User: The target is an HTH marR-type domain-containing protein from Pseudooceanicola.

Target sequence: MFDFAATLPHWINRLSFQIRATAQAGFSEAGLDLAPEEWAVLMVLWGRGPQRMTDLAAVTLRDRTTVTRIVDRMVKKGLVLRRAPDEDRRVVAIAATEAADALRPRVLAVIEPLIAQAMAGIPPEAAATALSVLRQISANLEPPSPSG

Starting nanobody: QVQLVESGGGSVQAGGSLRLSCAASGYTDSLAEMGWFRQAPGKEREGVAALTVESGYPYYADSVKGRFTVSLDNAKNTVYLQMNSLKPEDTALYYCAASEVNYGFTLRSQLFQYWGQGTQVTVSA

Backbone model:
Amino acid sequence: MFDFAATLPHWINRLSFQIRATAQAGFSEAGLDLAPEEWAVLMVLWGRGPQRMTDLAAVTLRDRTTVTRIVDRMVKKGLVLRRAPDEDRRVVAIAATEAADALRPRVLAVIEPLIAQAMAGIPPEAAATALSVLRQISANLEPPSPSG
Amino acid sequence: QVQLVESGGGSVQAGGSLRLSCAASGYTDSLAEMGWFRQAPGKEREGVAALTVESGYPYYADSVKGRFTVSLDNAKNTVYLQMNSLKPEDTALYYCAASEVNYGFTLRSQLFQYWGQGTQVTVSA
Repeated sequence: MFDFAATLPHWINRLSFQIRATAQAGFSEAGLDLAPEEWAVLMVLWGRGPQRMTDLAAVTLRDRTTVTRIVDRMVKKGLVLRRAPDEDRRVVAIAATEAADALRPRVLAVIEPLIAQAMAGIPPEAAATALSVLRQISANLEPPSPSG
Repeated sequence: QVQLVESGGGSVQAGGSLRLSCAASGYTDSLAEMGWFRQAPGKEREGVAALTVESGYPYYADSVKGRFTVSLDNAKNTVYLQMNSLKPEDTALYYCAASEVNYGFTLRSQLFQYWGQGTQVTVSA
């Protein structure tokens, strides 16, 4: 008998919603005006530094138009800025602003305890195995590369 | 398995500097975060500084910001902790730690898989 609750796709989808809802509730309680997609962008920028628009689209698995709209909103909120090197104006890098960096301690004060709670009782090596499995599933779902 | 070996500890007067090193060996290709923790006598181990291996992006405990710098030499699989303007409160056993999972700016010891033996830092008044 098929048990829907015993499937990996079910739990992956469930956790996606739980994580977003839990983080959003934490931000609201802390008085932080951050949407889930805005928080995701900031976490990438804080972790990797400035990113090209194409890199943000790839990491978030969103189309370029959607990422542009999110970035435009974040620019208006003073959270990110666009810059283009003088040499190649087609290259747009998105960077967190000083105002966003000033929010970082408050954002991390919300997120860090939630991660610790979610990971409670899980040995770190089990978490590493889970990450490896999720990455492999993701890789298996990607379209085949062009030959060679 | 990953092995971490710390060096560079010692005694110094307040206001002085020390540089700690942590060499990683073994199956290090999967490491995502590396960092430093410390434990003073009678206290719980606390996070000091860490960085992401992919980008070298650093993060610090509030008590050391502006004084300590964490960095990574990928060619040598070595993480460093430059400690400036040392205070007696920095006296502790300093541990190198590493994880295969990037938890996004956490300095919580229970999330790290691999640990060195520790190196003593003593700061006298």

However plausible, all structures and binding effects here are computed, not measured.

Binder Y103 rests on target I115 and M119. Estimate whether Y103H improves, impairs, or maintains binding.

Advisor: It likely impairs binding severely, and no reliable pose emerges. In this background, the smaller, more polar histidine may cover that hydrophobic patch less well. The starting design remains the incumbent, the best so far and the base for the next variant.

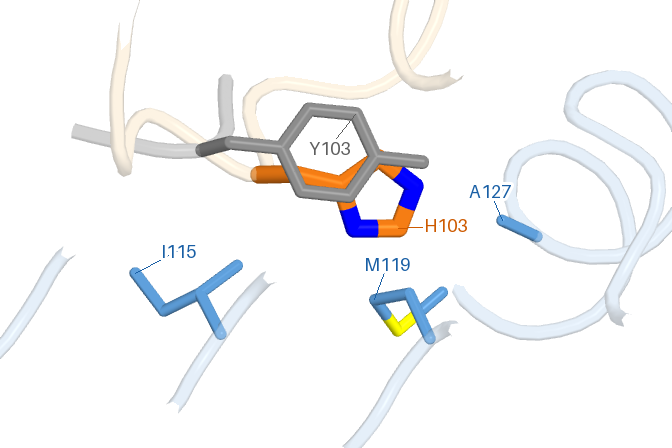
Y103H by target I115, M119 and A127, with the old side chain gray, the new orange and target residues blue. In every panel, a dashed line is a polar contact in that particular model; a bond that most other predictions lack is treated as absent in the text.

User: Binder V101 contacts target A127, A128 and L131. Before I order V101W, does it hurt binding?

Advisor: Yes, predicted binding suffers badly, with no dependable placement. Tryptophan is probably too bulky to lie where valine meets this helix.

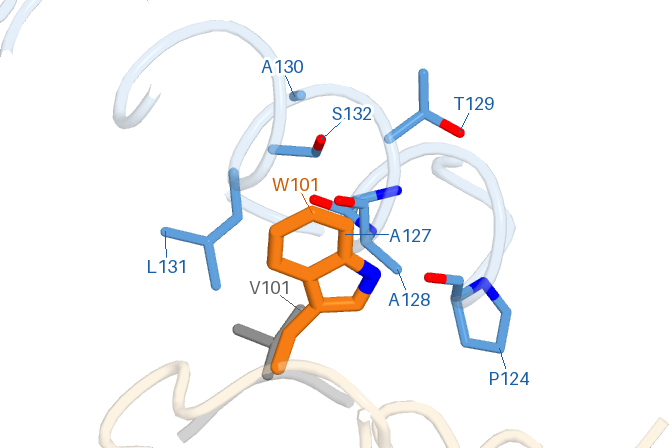
V101W near target A127, A128 and L131.

User: Binder E100 also touches target A128, while binder E54 and F112 graze target R48 and P124, respectively. Should E54P/E100V/V101I/F112S be considered a gain-of-binding variant?

Advisor: No, a large loss is predicted. The pose is uncertain, and the four mutations' effects cannot be separated.

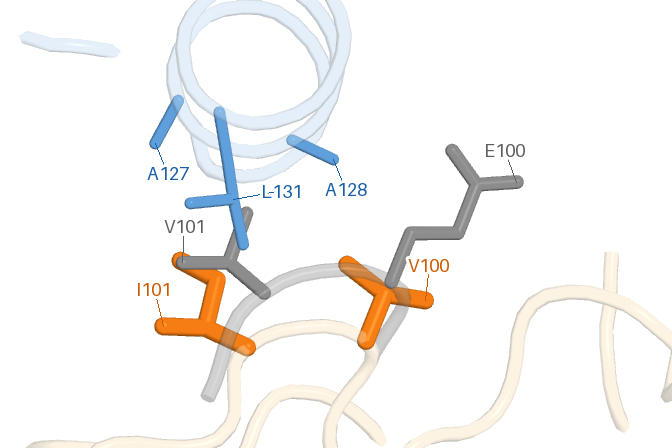
V101I and E100V with target A127, A128 and L131.

User: Binder R108 salt-bridges target E112 and contacts A116, while binder G104 skims target M43 and L108. What is your estimate for E54R/G104L/R108G/F112Y, which also alters the light contacts with target R48 and P124?

Advisor: It likely impairs binding greatly, leaving no credible pose. Glycine cannot form the salt bridge, and binder R54 might repel target R48, but neither cause is isolated.

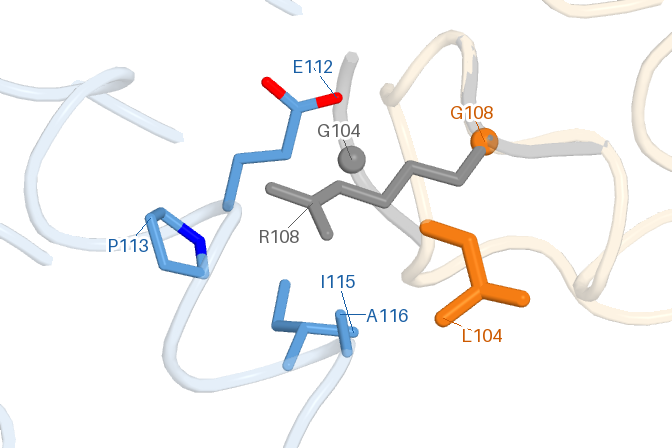
G104L and R108G with target E112, I115 and A116.

User: Before I order G104F, does replacing that glycine near target M43 and L108 hurt binding?

Advisor: No, it is actually predicted to help. Binder F104 packs against target M43, plausibly burying nonpolar surface that glycine leaves open. The gain comes despite binder F105 losing target W46, G47 and R104. The G104F variant becomes the incumbent.

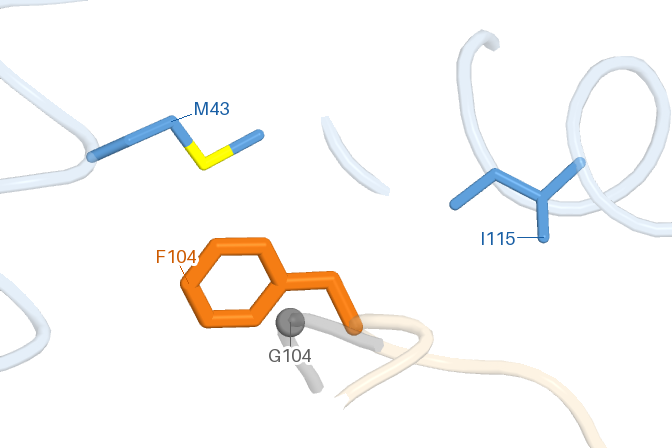
G104F beside target M43 and I115.

User: Binder S55 now hydrogen-bonds to target R104, and binder Y57 lies against target R104 and L108. Binder T106 and L111 meet target E112 and M119, respectively. Is S55L/Y57G/T106Q/L111M a gain-of-binding variant?

Advisor: No, computed binding falls sharply, without a trustworthy pose. Losing the serine hydroxyl and tyrosine ring may weaken CDR2's hold, though the other mutations could contribute.

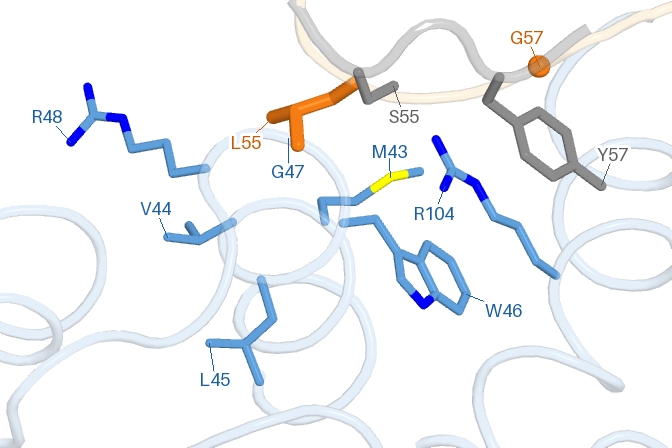
S55L and Y57G near target W46, G47, R48 and R104.

User: Estimate the effect of L111I alone, at the leucine touching target M119.

Advisor: It likely impairs binding severely, and the binder cannot be placed reliably. Isoleucine is similarly hydrophobic but branches nearer the backbone, which suggests that shape matters here.

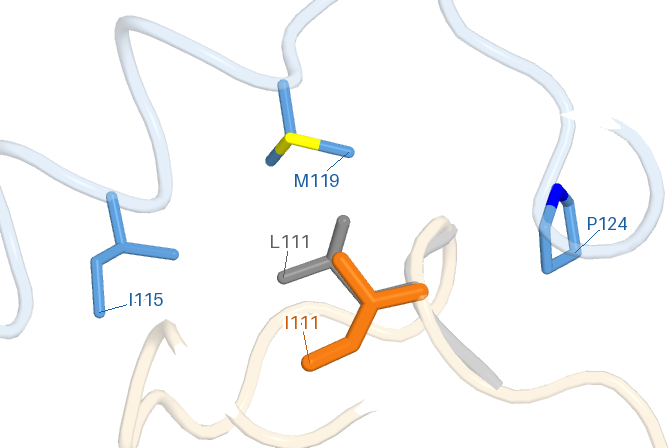
L111I with target I115, M119 and P124.

User: Binder Q110 brushes target I122 and P124, and binder Q113 rests on that proline. Y57W/Q110F/L111F/Q113F changes both, plus the contacts with target R104, L108 and M119. Before I order it, does it hurt binding?

Advisor: Yes, modelled binding suffers greatly, and no clear pose results. Four larger aromatic side chains may crowd the interface, but none can be blamed individually.

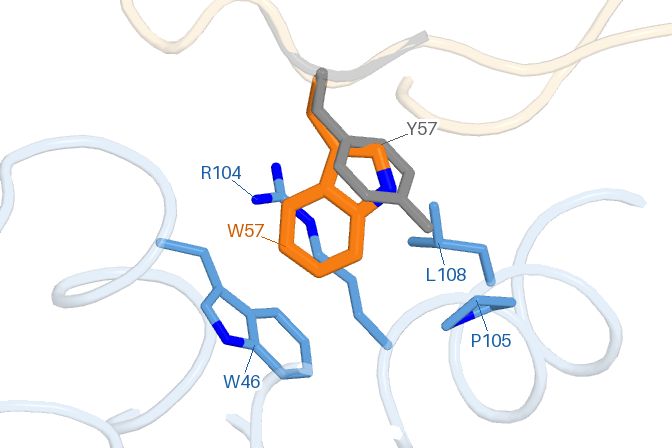
Y57W near target W46, R104 and L108.

User: Binder F112 only grazes target P124. Should F112L count as a gain of binding?

Advisor: No, it shows a large predicted loss and an unresolved pose. So faint a contact does not explain this.

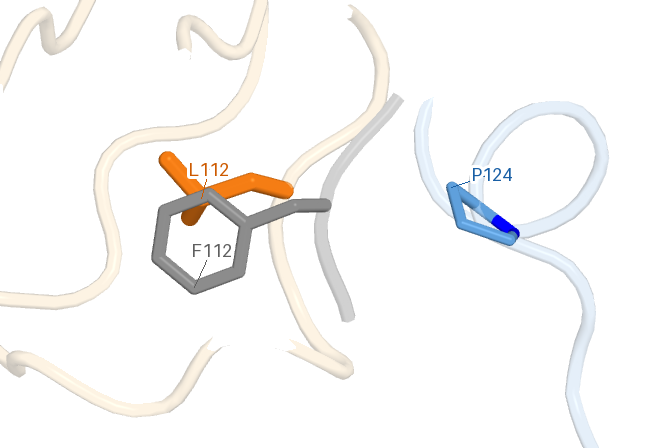
F112L beside target P124.

User: Binder R108 pairs with target E112 and leans on A116. Does R108W improve, impair, or maintain binding?

Advisor: It likely impairs binding heavily, with no convincing placement. Tryptophan lacks the positive charge, so the missing salt bridge is a probable cause.

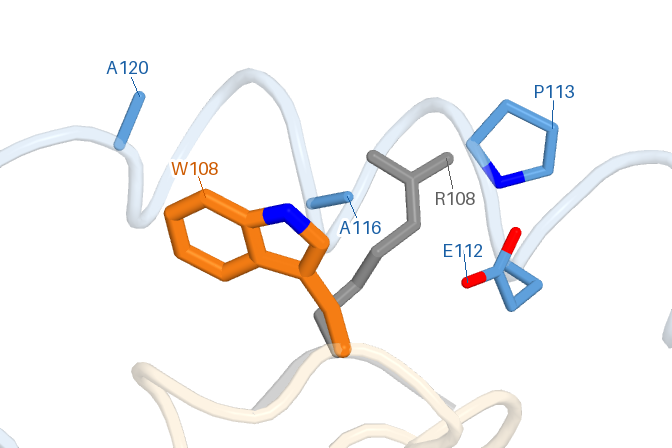
R108W near target E112, P113, A116 and A120.

User: Before L111F goes on the order sheet by itself, does replacing the leucine on target M119 hurt binding?

Advisor: No, it actually helps in the prediction. Binder F111 keeps target M119 and adds A116, perhaps because a flat ring spans more of the helix. Binder V101 loses target L131, and binder Y103 loses target I115. The incumbent now carries G104F/L111F.

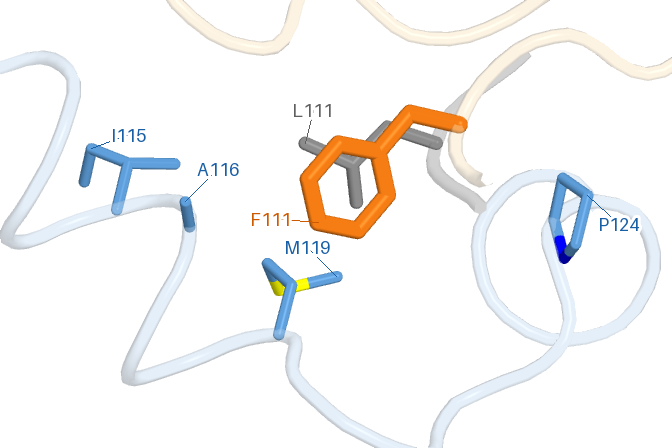
L111F with target I115, A116, M119 and P124.

User: Binder E100 touches target A128, binder V101 target A127 and A128, binder F105 target M43 and L108, and binder Q113 target P124. Is E100V/V101F/F105L/Q113F a gain-of-binding variant?

Advisor: No, expected binding drops steeply, and the pose is unreliable. Crowding at binder position 101 would fit the V101W result, though any of the four could be responsible.

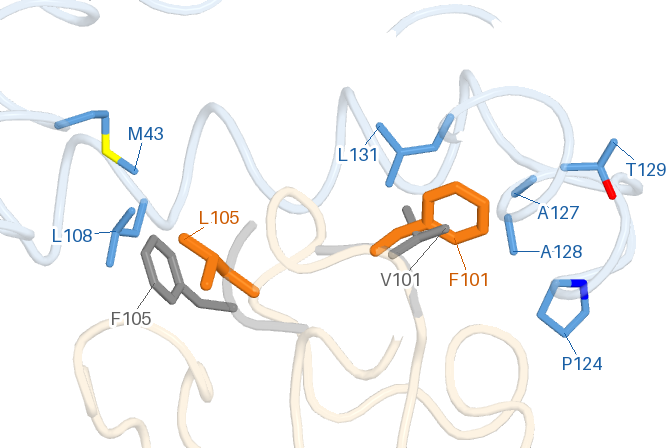
F105L and V101F with target M43, L108, A127 and A128.

User: Binder E33 has no steady target contact, while binder Y57 meets target R104 and L108. Binder Y103 rests on target M119, and binder F112 skims target P124. What is your estimate for E33D/Y57M/Y103H/F112W?

Advisor: It likely improves binding, and all four mutations join the incumbent. Binder M57 lies against target W46 and R104, binder H103 keeps target M119, and binder V101 regains target L131. Binder D33 still has no steady partner, and binder W112 only brushes target P124.

Flexible methionine may fit its site better, but no single mutation earns the credit. Since Y103H alone does badly in the starting design, its effect seems to depend on the other residues.

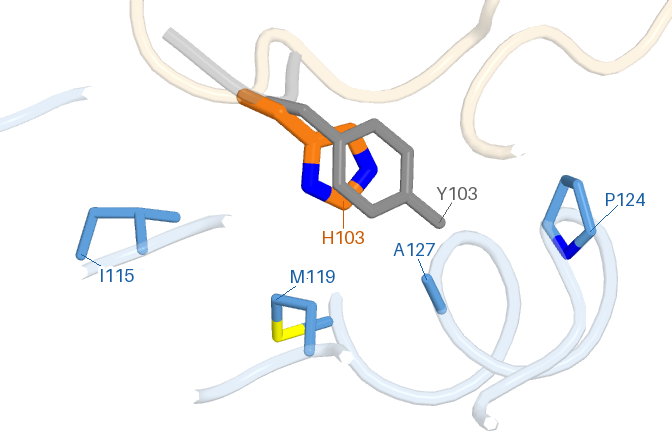
Y103H with target I115, M119, P124 and A127.

User: Binder F111 covers target A116 and M119. Before I order F111W, does it hurt binding?

Advisor: Yes, predicted binding suffers badly, with no settled pose. The double ring may exceed the space that accommodates leucine or phenylalanine.

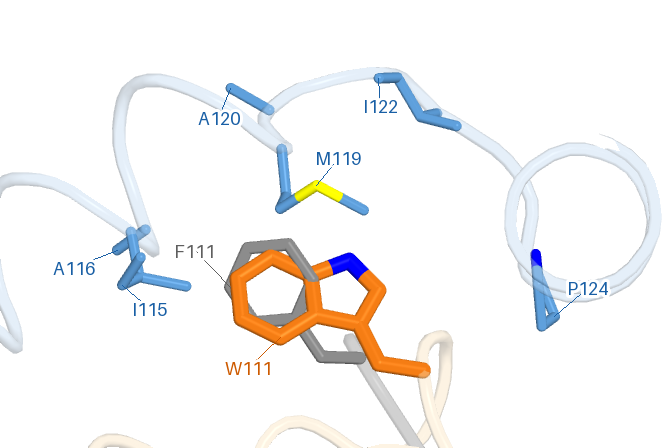
F111W near target A116, M119 and A120.

User: Binder V101 again contacts target A127, A128 and L131. Should V101N be considered a gain-of-binding variant?

Advisor: No, the computed loss is large. The pose shifts, and binder N101 merely grazes target L131 and R135. Binder E100, H103 and T106 lose their packing against target A128, M119 and E112, respectively.

In exchange, binder T52 meets target G47, binder S55 hydrogen-bonds to the target W46 backbone, and the binder P58 backbone hydrogen-bonds to target R104. These apparently cannot offset placing a polar amide on a nonpolar patch.

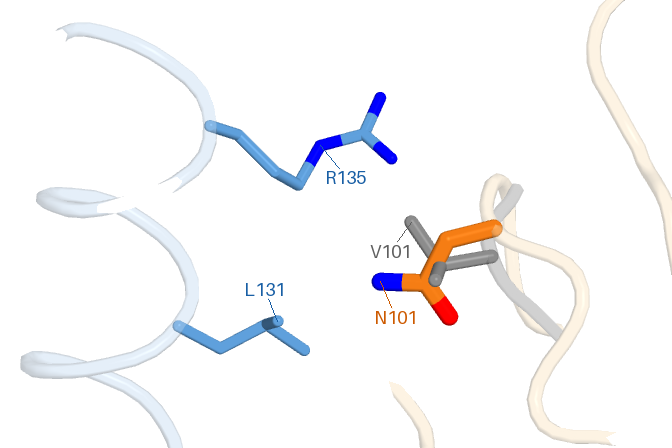
V101N with target L131 and R135.

User: Binder R108 still salt-bridges target E112 and touches A116. Estimate the effect of R108W on this incumbent.

Advisor: It likely impairs binding severely, again without a reliable pose. The same result in two backgrounds supports a role for the charge pair.

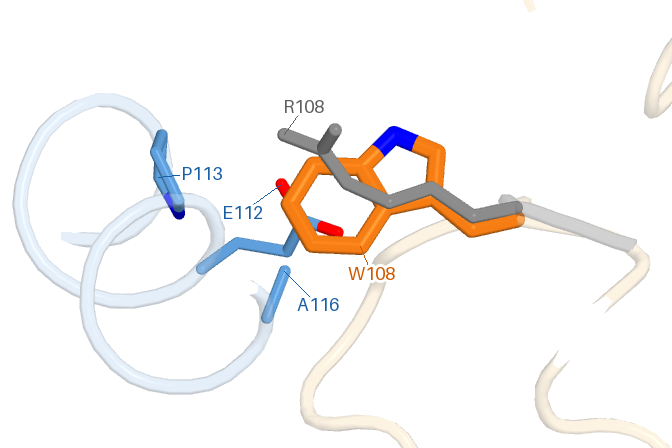
R108W near target E112, P113 and A116.

User: Which design is best overall?

Advisor: The incumbent carrying E33D/Y57M/Y103H/G104F/L111F/F112W is predicted to bind far better than the start, with moderate confidence in its interface.

Final sequence: QVQLVESGGGSVQAGGSLRLSCAASGYTDSLADMGWFRQAPGKEREGVAALTVESGMPYYADSVKGRFTVSLDNAKNTVYLQMNSLKPEDTALYYCAASEVNHFFTLRSQFWQYWGQGTQVTVSA

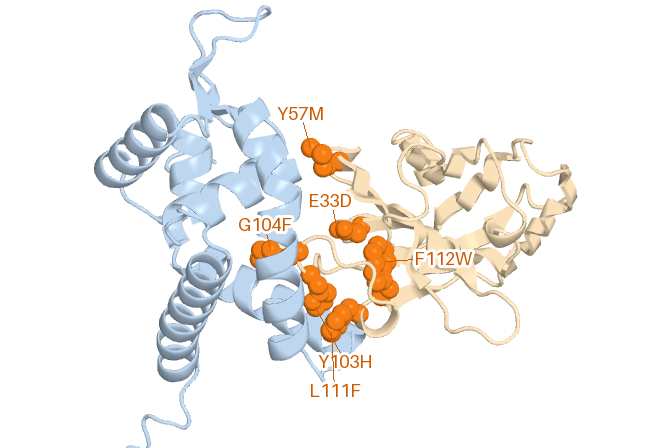
The final complex, with the target pale blue, the binder pale orange and mutated side chains as orange spheres.

User: What does this target want from a binder?

Advisor: The predictions favor a closely fitted, largely hydrophobic CDR3 against the target helices. Phenylalanine suits binder position 104, which in the final design contacts target W39, M43, I111 and I115. It also suits binder position 111, over target A116 and M119. Binder F105 covers target M43 and L108, and the small, nonpolar binder V101 fits target A127, A128 and L131.

Polar contacts complete the modelled interface. Target E112 takes a salt bridge from binder R108 and a hydrogen bond from binder T106. In CDR2, binder E54 pairs with target R48, and binder S55 hydrogen-bonds to the target G47 backbone. Binder D33, M57, H103 and W112 are supported only as a group.

On the binder, the predictions argue against bulky or polar residues at 101, giving up arginine at 108, isoleucine or tryptophan at 111, and leucine in place of the aromatic ring at 112.